# Designing a minibinder for an Rrf2 family regulator

How do you grip a surface where oily side chains lie among charged ones? Covering a leucine frees it from water, which is favourable, but covering an aspartate or lysine is costly unless it gets a new polar partner. That is the problem posed by a mostly helical site on our target, an Rrf2 family transcriptional regulator from unclassified candidate division Zixibacteria.

Target sequence: MLYSKGTEYAIRSLAWMAKDNGHQARRVEDIARLSKVPAPFLAKTFQKLAKDGILSSVKGPAGGYRLAKLPSRLSLLDIVASVDGLYSMQGCLMGQGKCSDSNSCPIHKKWKRVKNNILDFLKTATIADLALSLKKSGQVWQESSRYARHTRIVRH

Starting binder, 69 residues: DDDDFTPSQRIVLRHARRVLRAARAGRASPEEKRFAAEMAHYFMPGDGRSRFIDEARRLRRGLLRELAQ

In silico complex, binder last:
């Protein structure tokens, strides 16, 4: 797994927030419900994401959290670095100790390339990319009349 | 300023500054110094100049100097 379960939950919740470009403040409880992420986890994690400039907190009755940057400016690397921290990116392919920087070992060179490709993916994949996928899925699912009616009624 | 840095870039610089400060006080292991220098390097964009690249290079040089001692 490229990142922890906690980071996966954060990415999912941020992608849900980004479906409307994320500029509207939303309460943690609403985000948790809409993104199907445990609410106690999001409360703690959102404070950290706000401290790291991924979210902004908004005070008042219409307050909550909103994205601090456009979804296209929020990479998966930003989320991983905030939630899992930089040390989560440490380690060798074999799961043993620290890697040597020796250029004489072909396995080490190949592992270094894999790590760089993973970092490239994390740098370039954005919350906007994921939000677009969720909008298409949610739009198709929300246009289903049976599920939409059931969702509105089930709250009893 | 802060709006010019991505969140991950800000996290990397903050970490590198903290480790460099600890290293100058004799409180950072060689492993911590190497890791911080590596992260500052990995987060650099490909080419060009930016305030992030300039600051990341400065911190990395400081960390490598502390490793040589």
């Amino acid at each position: 797994m490229l990142y922890s379960k906690g980071t996966e939950y954060a990415i999912r919740s941020l992608a849900w927030m980004a479906k409307d470009n994320g500029h509207q403040a939303r309460r943690v409880e609403d985000i948790a419900r809409l993104s199907k992420v445990p609410a106690p986890f999001l409360a703690k994690t959102f404070q950290k994401l706000a401290k790291d400039g991924i979210l902004s907190s908004v005070k008042g009755p219409a307050g909550g959290y909103r994205l601090a940057k456009l979804p296209s400016r929020l990479s998966l690397l930003d989320i991983v670095a905030s939630v899992d921290g930089l040390y989560s990116m440490q380690g060798c392919l074999m799961g043993q100790g620290k890697c040597s920087d020796s250029n004489s070992c072909p396995i080490h060179k190949k592992w270094k390339r894999v790590k760089n490709n993973i970092l490239d993916f994390l740098k370039t994949a954005t919350i906007a990319d994921l939000a677009l996928s969720l909008k298409k899925s949610g739009q198709v699912w929300q246009e289903s009349s049976r599920y939409a009616r059931h969702t509105r009624i089930v709250r009893h | 300023d802060d709006d010019d840095f991505t969140p991950s870039q800000r996290i990397v610089l903050r970490h590198a500054r903290r480790v460099l400060r600890a290293a100058r006080a004799g409180r950072a292991s060689p492993e911590e110094k190497r890791f911080a220098a590596e992260m500052a390097h990995y987060f650099m964009p490909g080419d060009g100049r930016s305030r992030f690249i300039d600051e990341a290079r400065r911190l990395r040089r400081g960390l490598l100097r502390e490793l040589a001692q």

Every structure and binding effect here comes from computation, not measurement. Each candidate adds mutations to the best design so far, and only the binder is mutated.

## The first helix and its neighbours

Problem: Does R10Y + E31Q do anything to binding at all?

Solution: Yes, it is predicted to weaken it greatly. Binder Arg10 hydrogen-bonds to the backbone of target Asp52, though it sits near the like charge of target Lys69. Binder Glu31 has no steady contact. Tyrosine would remove that repulsion, yet the candidate has no reliable bound structure, leaving the cause unclear.

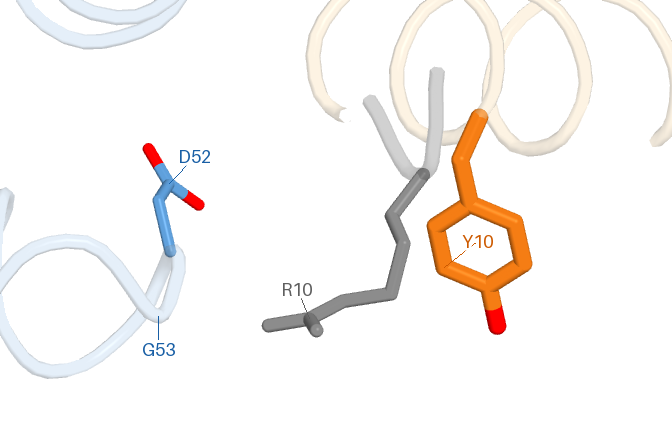
R10Y is overlaid on the earlier pose near target Asp52 and Gly53, with the old side chain gray, the new one orange and target residues blue. Throughout, dashed lines are the polar contacts of just the one model drawn; only those that persist from model to model count as bonds in the text.

Problem: If E32Y + F35R + M39V goes into the binder, is the complex more or less stable?

Solution: Much less stable, by prediction, with no convincing placement. Binder Phe35 rests against target Leu86, Tyr87 and Gln90, a patch that binder Glu32 and Met39 only graze. Trading a ring for a long, charged arginine plausibly spoils this packing, though all three mutations may contribute.

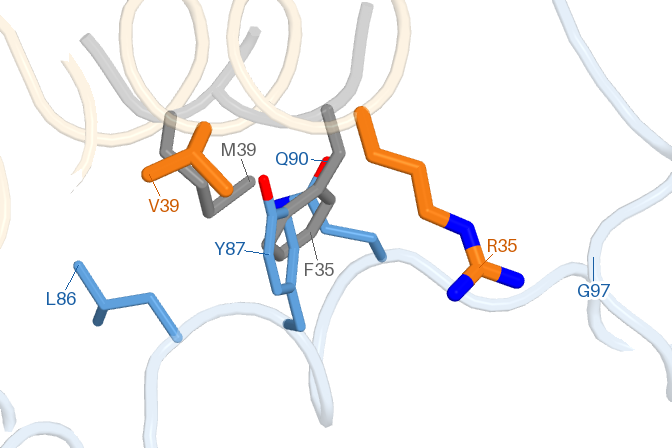
F35R and M39V are shown with target Leu86, Tyr87 and Gln90.

Problem: How does D2N + R14E alter the way the binder recognises the target?

Solution: Predicted recognition worsens sharply, and no clear binding mode remains. Binder Asp2 has no lasting contact, but binder Arg14 forms a salt bridge with target Asp52. Glutamate would turn that attraction into repulsion, the likelier source of trouble.

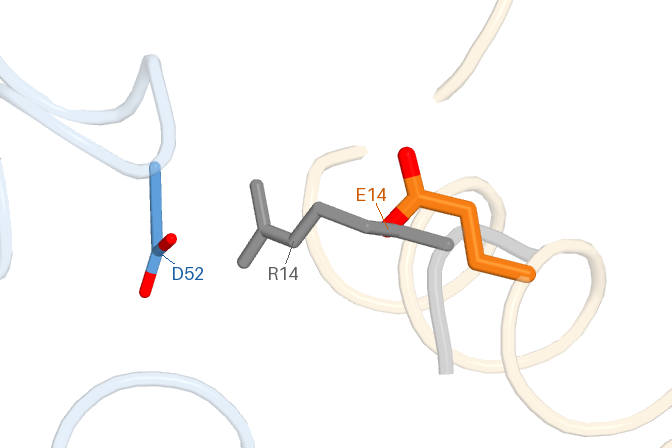
R14E is shown with target Asp52.

Problem: I11V + E32D: keep or toss, binding-wise?

Solution: Toss; modelled binding is far worse, and the binder's position becomes uncertain. Binder Ile11 nestles among target Asp52, Ala81, Ser82 and Leu86, while binder Glu32 just brushes target Tyr87. Each mutation removes only one carbon, which suggests that the more enclosed position 11 needs a close fit.

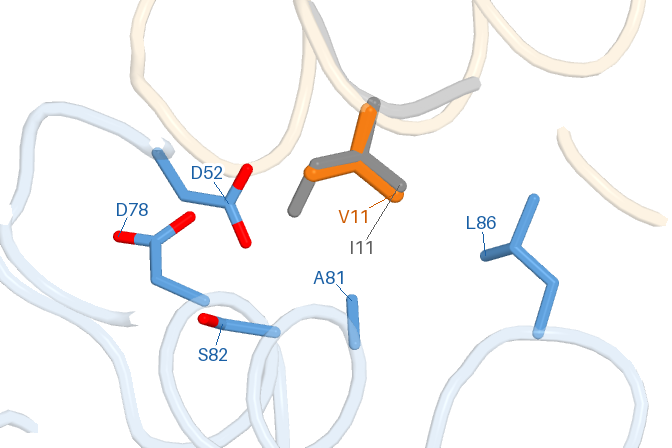
I11V is overlaid on the earlier pose among target Asp52, Ala81, Ser82 and Leu86.

Problem: Would P7K + I11S hurt how this binder sticks to the target?

Solution: Yes, it is predicted to hurt badly, leaving no dependable complex. Binder Pro7 lies against target Ile54, Lys69 and Asp78. Lysine replaces its rigid ring with a flexible, charged chain, while serine at binder position 11 probably gives up much of isoleucine's nonpolar packing.

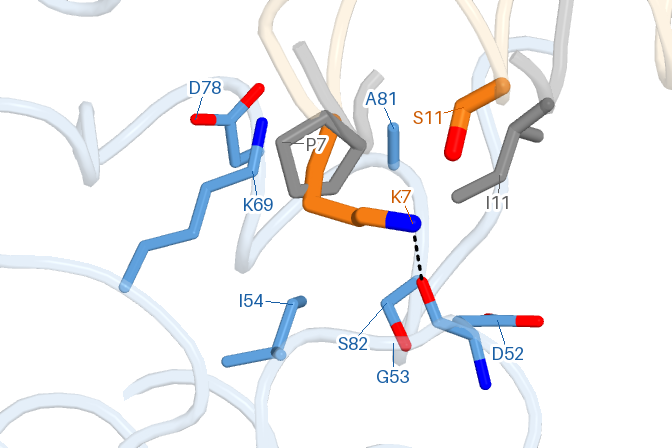
P7K and I11S are shown with target Asp52, Ile54, Lys69, Asp78 and Ala81.

## Around target Leu77 and Asp78

Problem: Would S8Y + F43I count as an affinity-maturing change?

Solution: No, it erodes predicted affinity. Binder Ser8 touches target Leu77 and hydrogen-bonds to target Asp78 through both side chain and backbone. Tyrosine loses the side-chain bond but reaches target Ala81 and Leu86. Meanwhile, binder Phe43 covers target Leu77, Leu86 and Met89, whereas isoleucine only skims target Lys123. The added packing apparently cannot repay these losses.

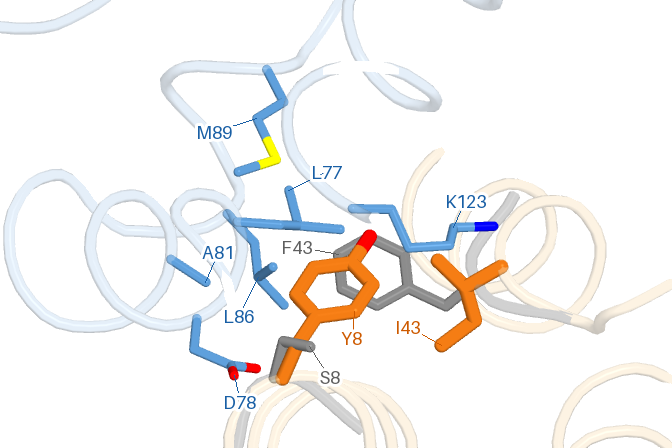
S8Y and F43I are shown with target Leu77, Asp78, Leu86, Met89 and Lys123.

Problem: Does P7A + I11E make any difference to binding?

Solution: Yes, computed binding is far weaker, with no settled arrangement. Alanine offers target Ile54 less surface than proline does. Glutamate at binder position 11 would bury a negative charge beside target Asp52 and Leu86, probably an expensive place to shed water.

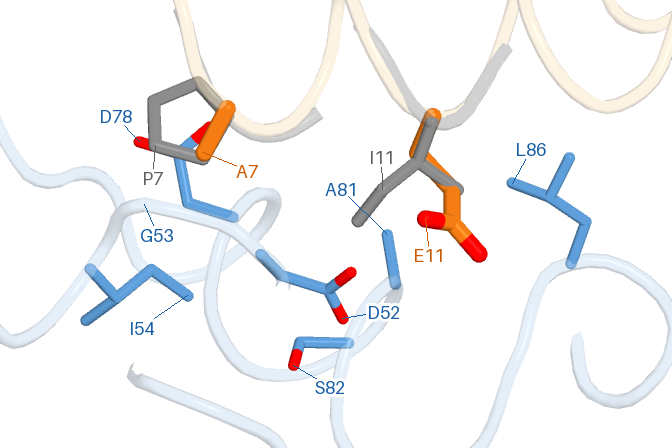
P7A and I11E are overlaid on the earlier pose near target Asp52, Ile54, Asp78 and Leu86.

Problem: With P7R + S8D + F35T, is the complex more or less stable?

Solution: It is expected to be far less stable, and the binder cannot be placed reliably. Aspartate would confront target Asp78 with a like charge where serine offers a hydrogen bond. The packing rings of binder Pro7 and Phe35 also disappear, so no single mutation can be blamed.

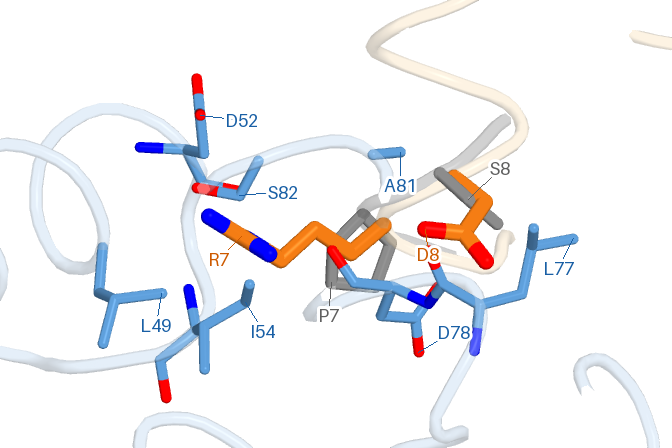
S8D and P7R are overlaid on the earlier pose near target Ile54, Leu77 and Asp78.

Problem: How does P7N + F43E affect recognition of the target?

Solution: Modelled recognition is much worse, with no well-defined complex. Both mutations put polar groups where the binder meets hydrocarbon. Glutamate seems especially ill suited to target Leu77, Leu86 and Met89, whose side chains cannot pair with its charge. The starting binder remains the best design so far.

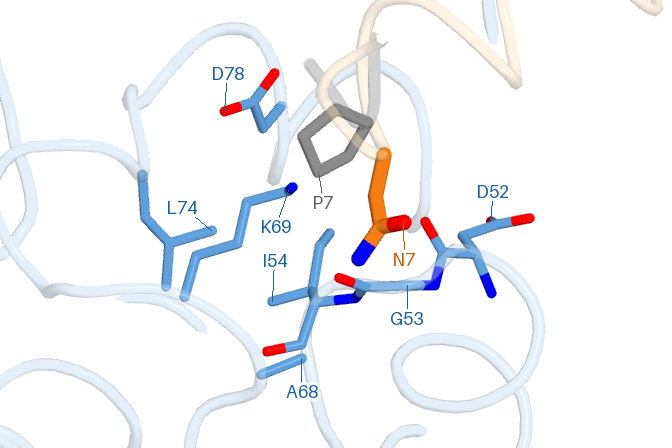
P7N is overlaid on the earlier pose near target Ile54, Lys69 and Asp78.

## The helical face over target Leu86 and Leu119

Problem: F35H + Y42W: keep or toss?

Solution: Keep; predicted binding improves, making this the best design so far. Binder His35 preserves the packing against target Leu86, Tyr87 and Gln90 and adds a hydrogen bond to the Leu86 backbone. Binder Trp42 retains tyrosine's contact with target Leu119 and its backbone bond to target Lys123, while the larger ring also reaches target Lys115. Each mutation adds to an existing fit, so either or both may help.

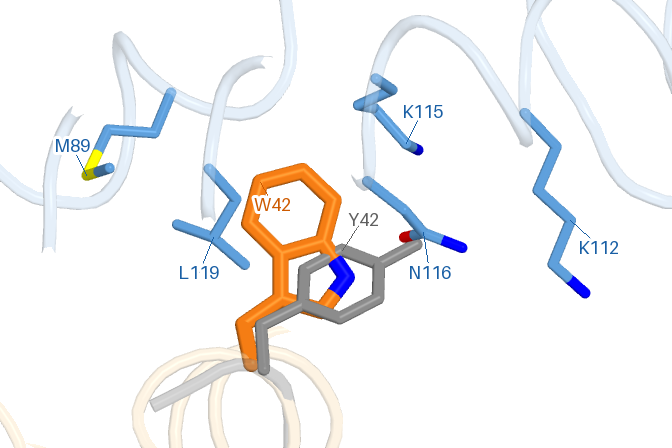
Y42W is shown with target Met89, Lys115 and Leu119.

Problem: Would F5W + M39P + P45A hurt the binder's hold?

Solution: Yes, it is predicted to hurt. Binder positions 5 and 45 lose faint contacts with target Lys69 and Lys123, respectively. Binder Pro39 keeps methionine's contact with target Leu86 and adds Gln90, but proline lacks the backbone NH that stitches a helix together. Distortion may explain why binder His35 loses its bond and packing with target Leu86. New hydrogen bonds from binder His35 and Glu38 to target Gln90 apparently do not compensate.

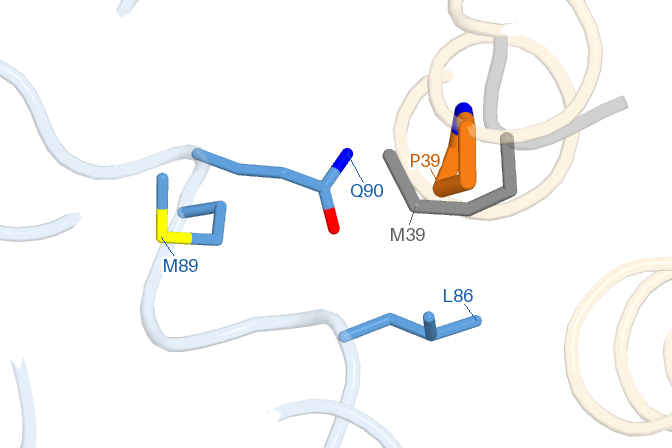
M39P is shown with target Leu86, Met89 and Gln90.

Problem: Is F5M + E32Y + W42E an affinity-maturing change?

Solution: No, computed affinity falls steeply. Binder position 5 still only grazes target Lys69, and binder Tyr32 gains packing against target Tyr87. However, binder Glu42 keeps just the backbone bond to target Lys123, giving up target Lys115 and Leu119, and binder His35 lets go of target Leu86. Losing tryptophan's broad surface is a likely cause.

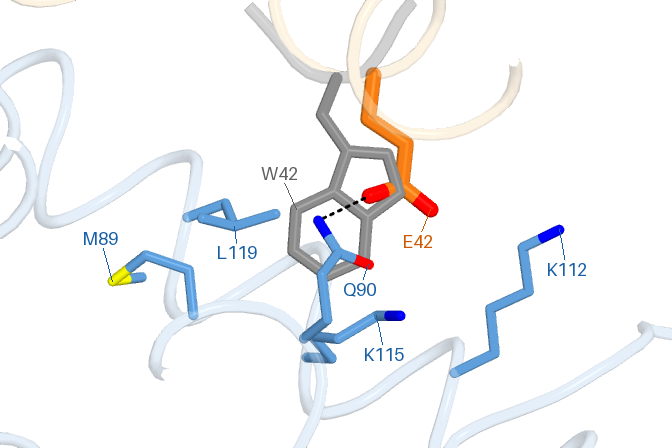
W42E is shown with target Met89, Lys115 and Leu119.

Problem: Does H15E + R34E do anything to binding?

Solution: Yes, it weakens predicted binding. Binder His15 lies against target Leu86 and Tyr87, while glutamate touches and hydrogen-bonds to Tyr87 alone. Binder position 34, previously free, gains hydrogen bonds to target Ser100 and Ser102. Yet binder His35 loses packing with target Leu86, and binder Phe43 with target Ala81 and Met89. Peripheral polar bonds seem a poor exchange for central packing.

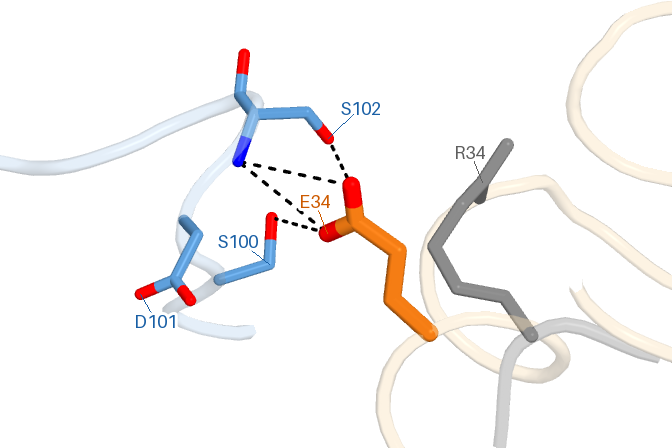
R34E is shown with target Ser100, Asp101 and Ser102.

Problem: If T6K + S8Y + H15L goes in, is the complex more or less stable?

Solution: Far less stable in the model, with no trustworthy bound structure. Binder Thr6 only brushes target Asp78, so the greater costs probably lie elsewhere: binder Ser8 gives up the small hydroxyl that bonds to that aspartate, and binder His15 the ring against target Leu86 and Tyr87.

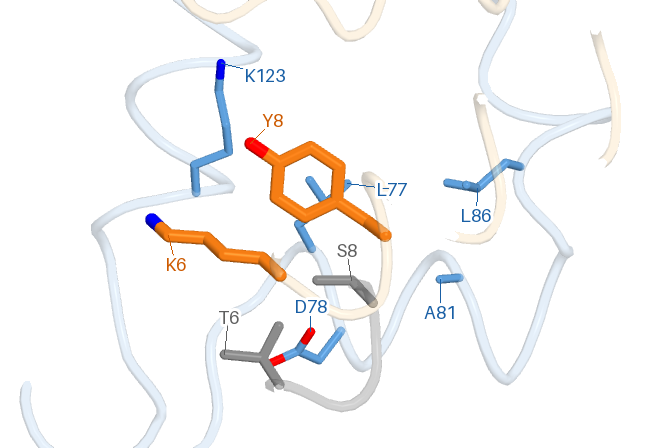
S8Y and T6K are shown with target Leu77, Asp78, Ala81 and Leu86.

## The hydrophobic centre and its rim

Problem: How does V12L + G46R + D47S alter recognition?

Solution: Predicted recognition improves, and this candidate becomes the best design so far. In the loop after the binder's second helix, Arg46 forms a salt bridge with target Asp120, where glycine has no steady contact. Binder Leu12 touches target Leu86 less than valine does, and binder position 47 stays unengaged. The salt bridge is the most plausible gain, although no candidate tests it alone.

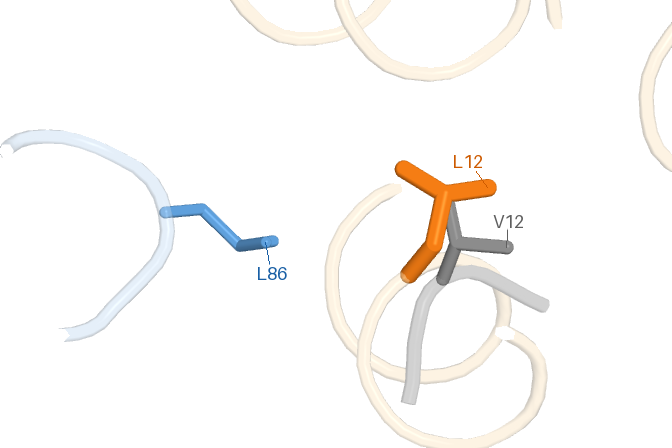
V12L is shown with target Leu86.

Problem: P7V + P30R + K33I: keep or toss, binding-wise?

Solution: Toss; computed binding worsens. Binder Val7 meets the same target residues as proline, and binder positions 30 and 33 remain unengaged, so local contacts do not explain the result. Farther away, binder His15 and His35 lose their hold on target Leu86 as binder Leu12 and Met39 settle against it, perhaps a less favourable seating.

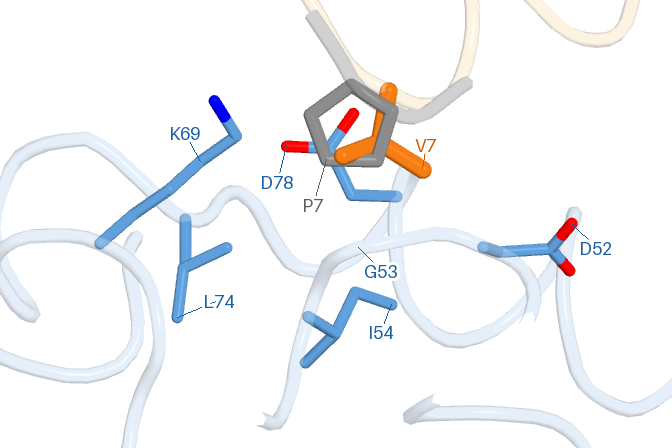
P7V is shown with target Ile54, Lys69 and Asp78.

Problem: Would M39Q + F43K hurt how the binder sticks?

Solution: Yes, the predicted damage is large. Binder Gln39 packs more closely against target Leu86 than methionine does, but binder Lys43 abandons target Leu77, Leu86 and Met89. Binder His15 and His35 also lose target Leu86. Isoleucine, glutamate and lysine at position 43 all appear in poorer candidates, suggesting that this patch prefers a large, flat, nonpolar partner.

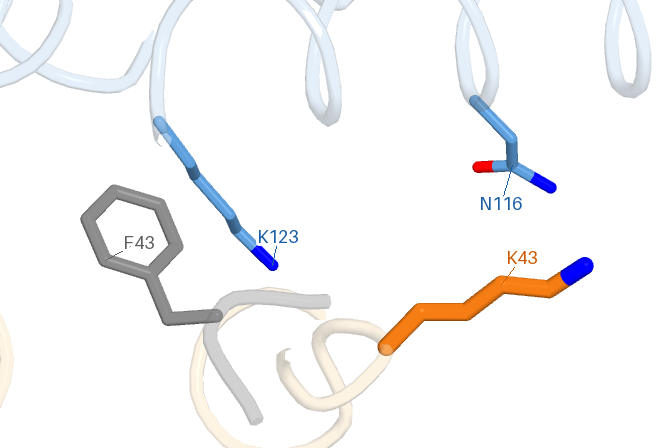
F43K is shown near target Asn116 and Lys123, with the old binder overlaid on the new pose.

Problem: Would R34E + P45W be considered affinity-maturing?

Solution: Yes, predicted affinity rises, and both mutations are kept. Binder Pro45 has no steady contact, but tryptophan lies against target Asn116 and Leu119, hydrogen-bonds to target Asp120 and makes a backbone bond to target Lys123. Binder Trp42 trades its bond with that lysine for one to the backbone of target Lys115, and binder Ser47 now bonds to target Lys123. Binder Glu34 has no steady partner here, so tryptophan, a broad ring carrying a hydrogen-bond donor, is the likelier contributor.

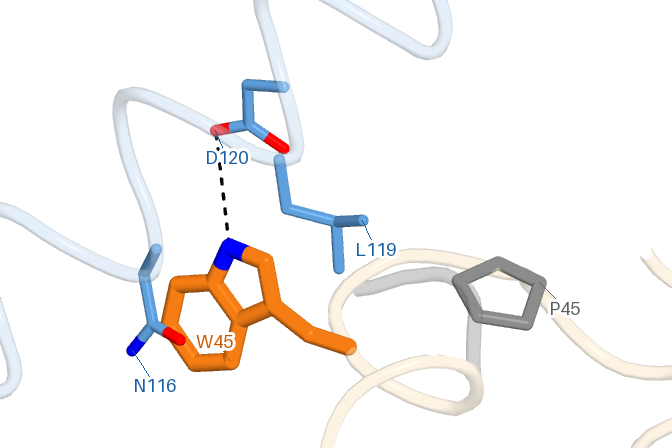
P45W is shown near target Asn116, Leu119 and Asp120, with the old binder overlaid on the new pose.

## The whole interface

That last candidate is the best overall. It carries V12L + R34E + F35H + Y42W + P45W + G46R + D47S, has a confidently modelled interface and is predicted to bind far better than the start.

Final sequence: DDDDFTPSQRILLRHARRVLRAARAGRASPEEKEHAAEMAHWFMWRSGRSRFIDEARRLRRGLLRELAQ

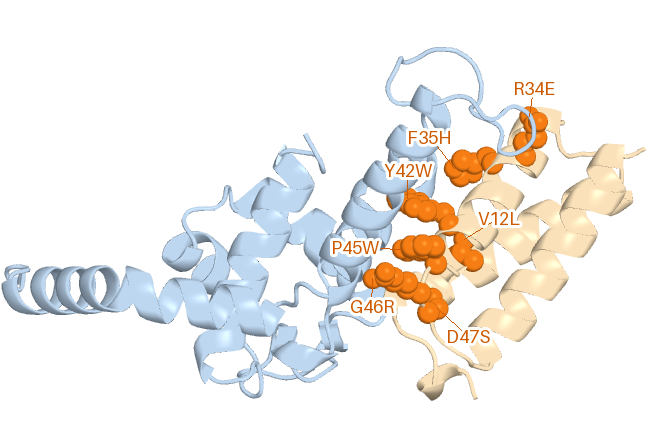
The final complex shows the target in pale blue and the binder in pale orange, with side chains that differ from the start as orange spheres.

What does this target want? Mutations always arrive in groups here, so preferences at single positions are inferences. On the binder's first helix, the predictions favour compact Pro7, small Ser8 bonding to target Asp78, nonpolar Ile11 beside target Ala81, and positive Arg14 facing target Asp52. At the centre they favour rings: binder His15 and His35 over target Leu86 and Tyr87, and binder Phe43 over target Leu77, Leu86 and Met89. At the rim they favour binder Trp42 and Trp45 against target Leu119, with binder Arg46 pairing with target Asp120.

The predictions argue against shrinking or charging the binder's packing residues, placing acids opposite target Asp52 or Asp78, and putting proline in the middle of the second helix. They favour adding contacts at the rim while keeping the central packing in place.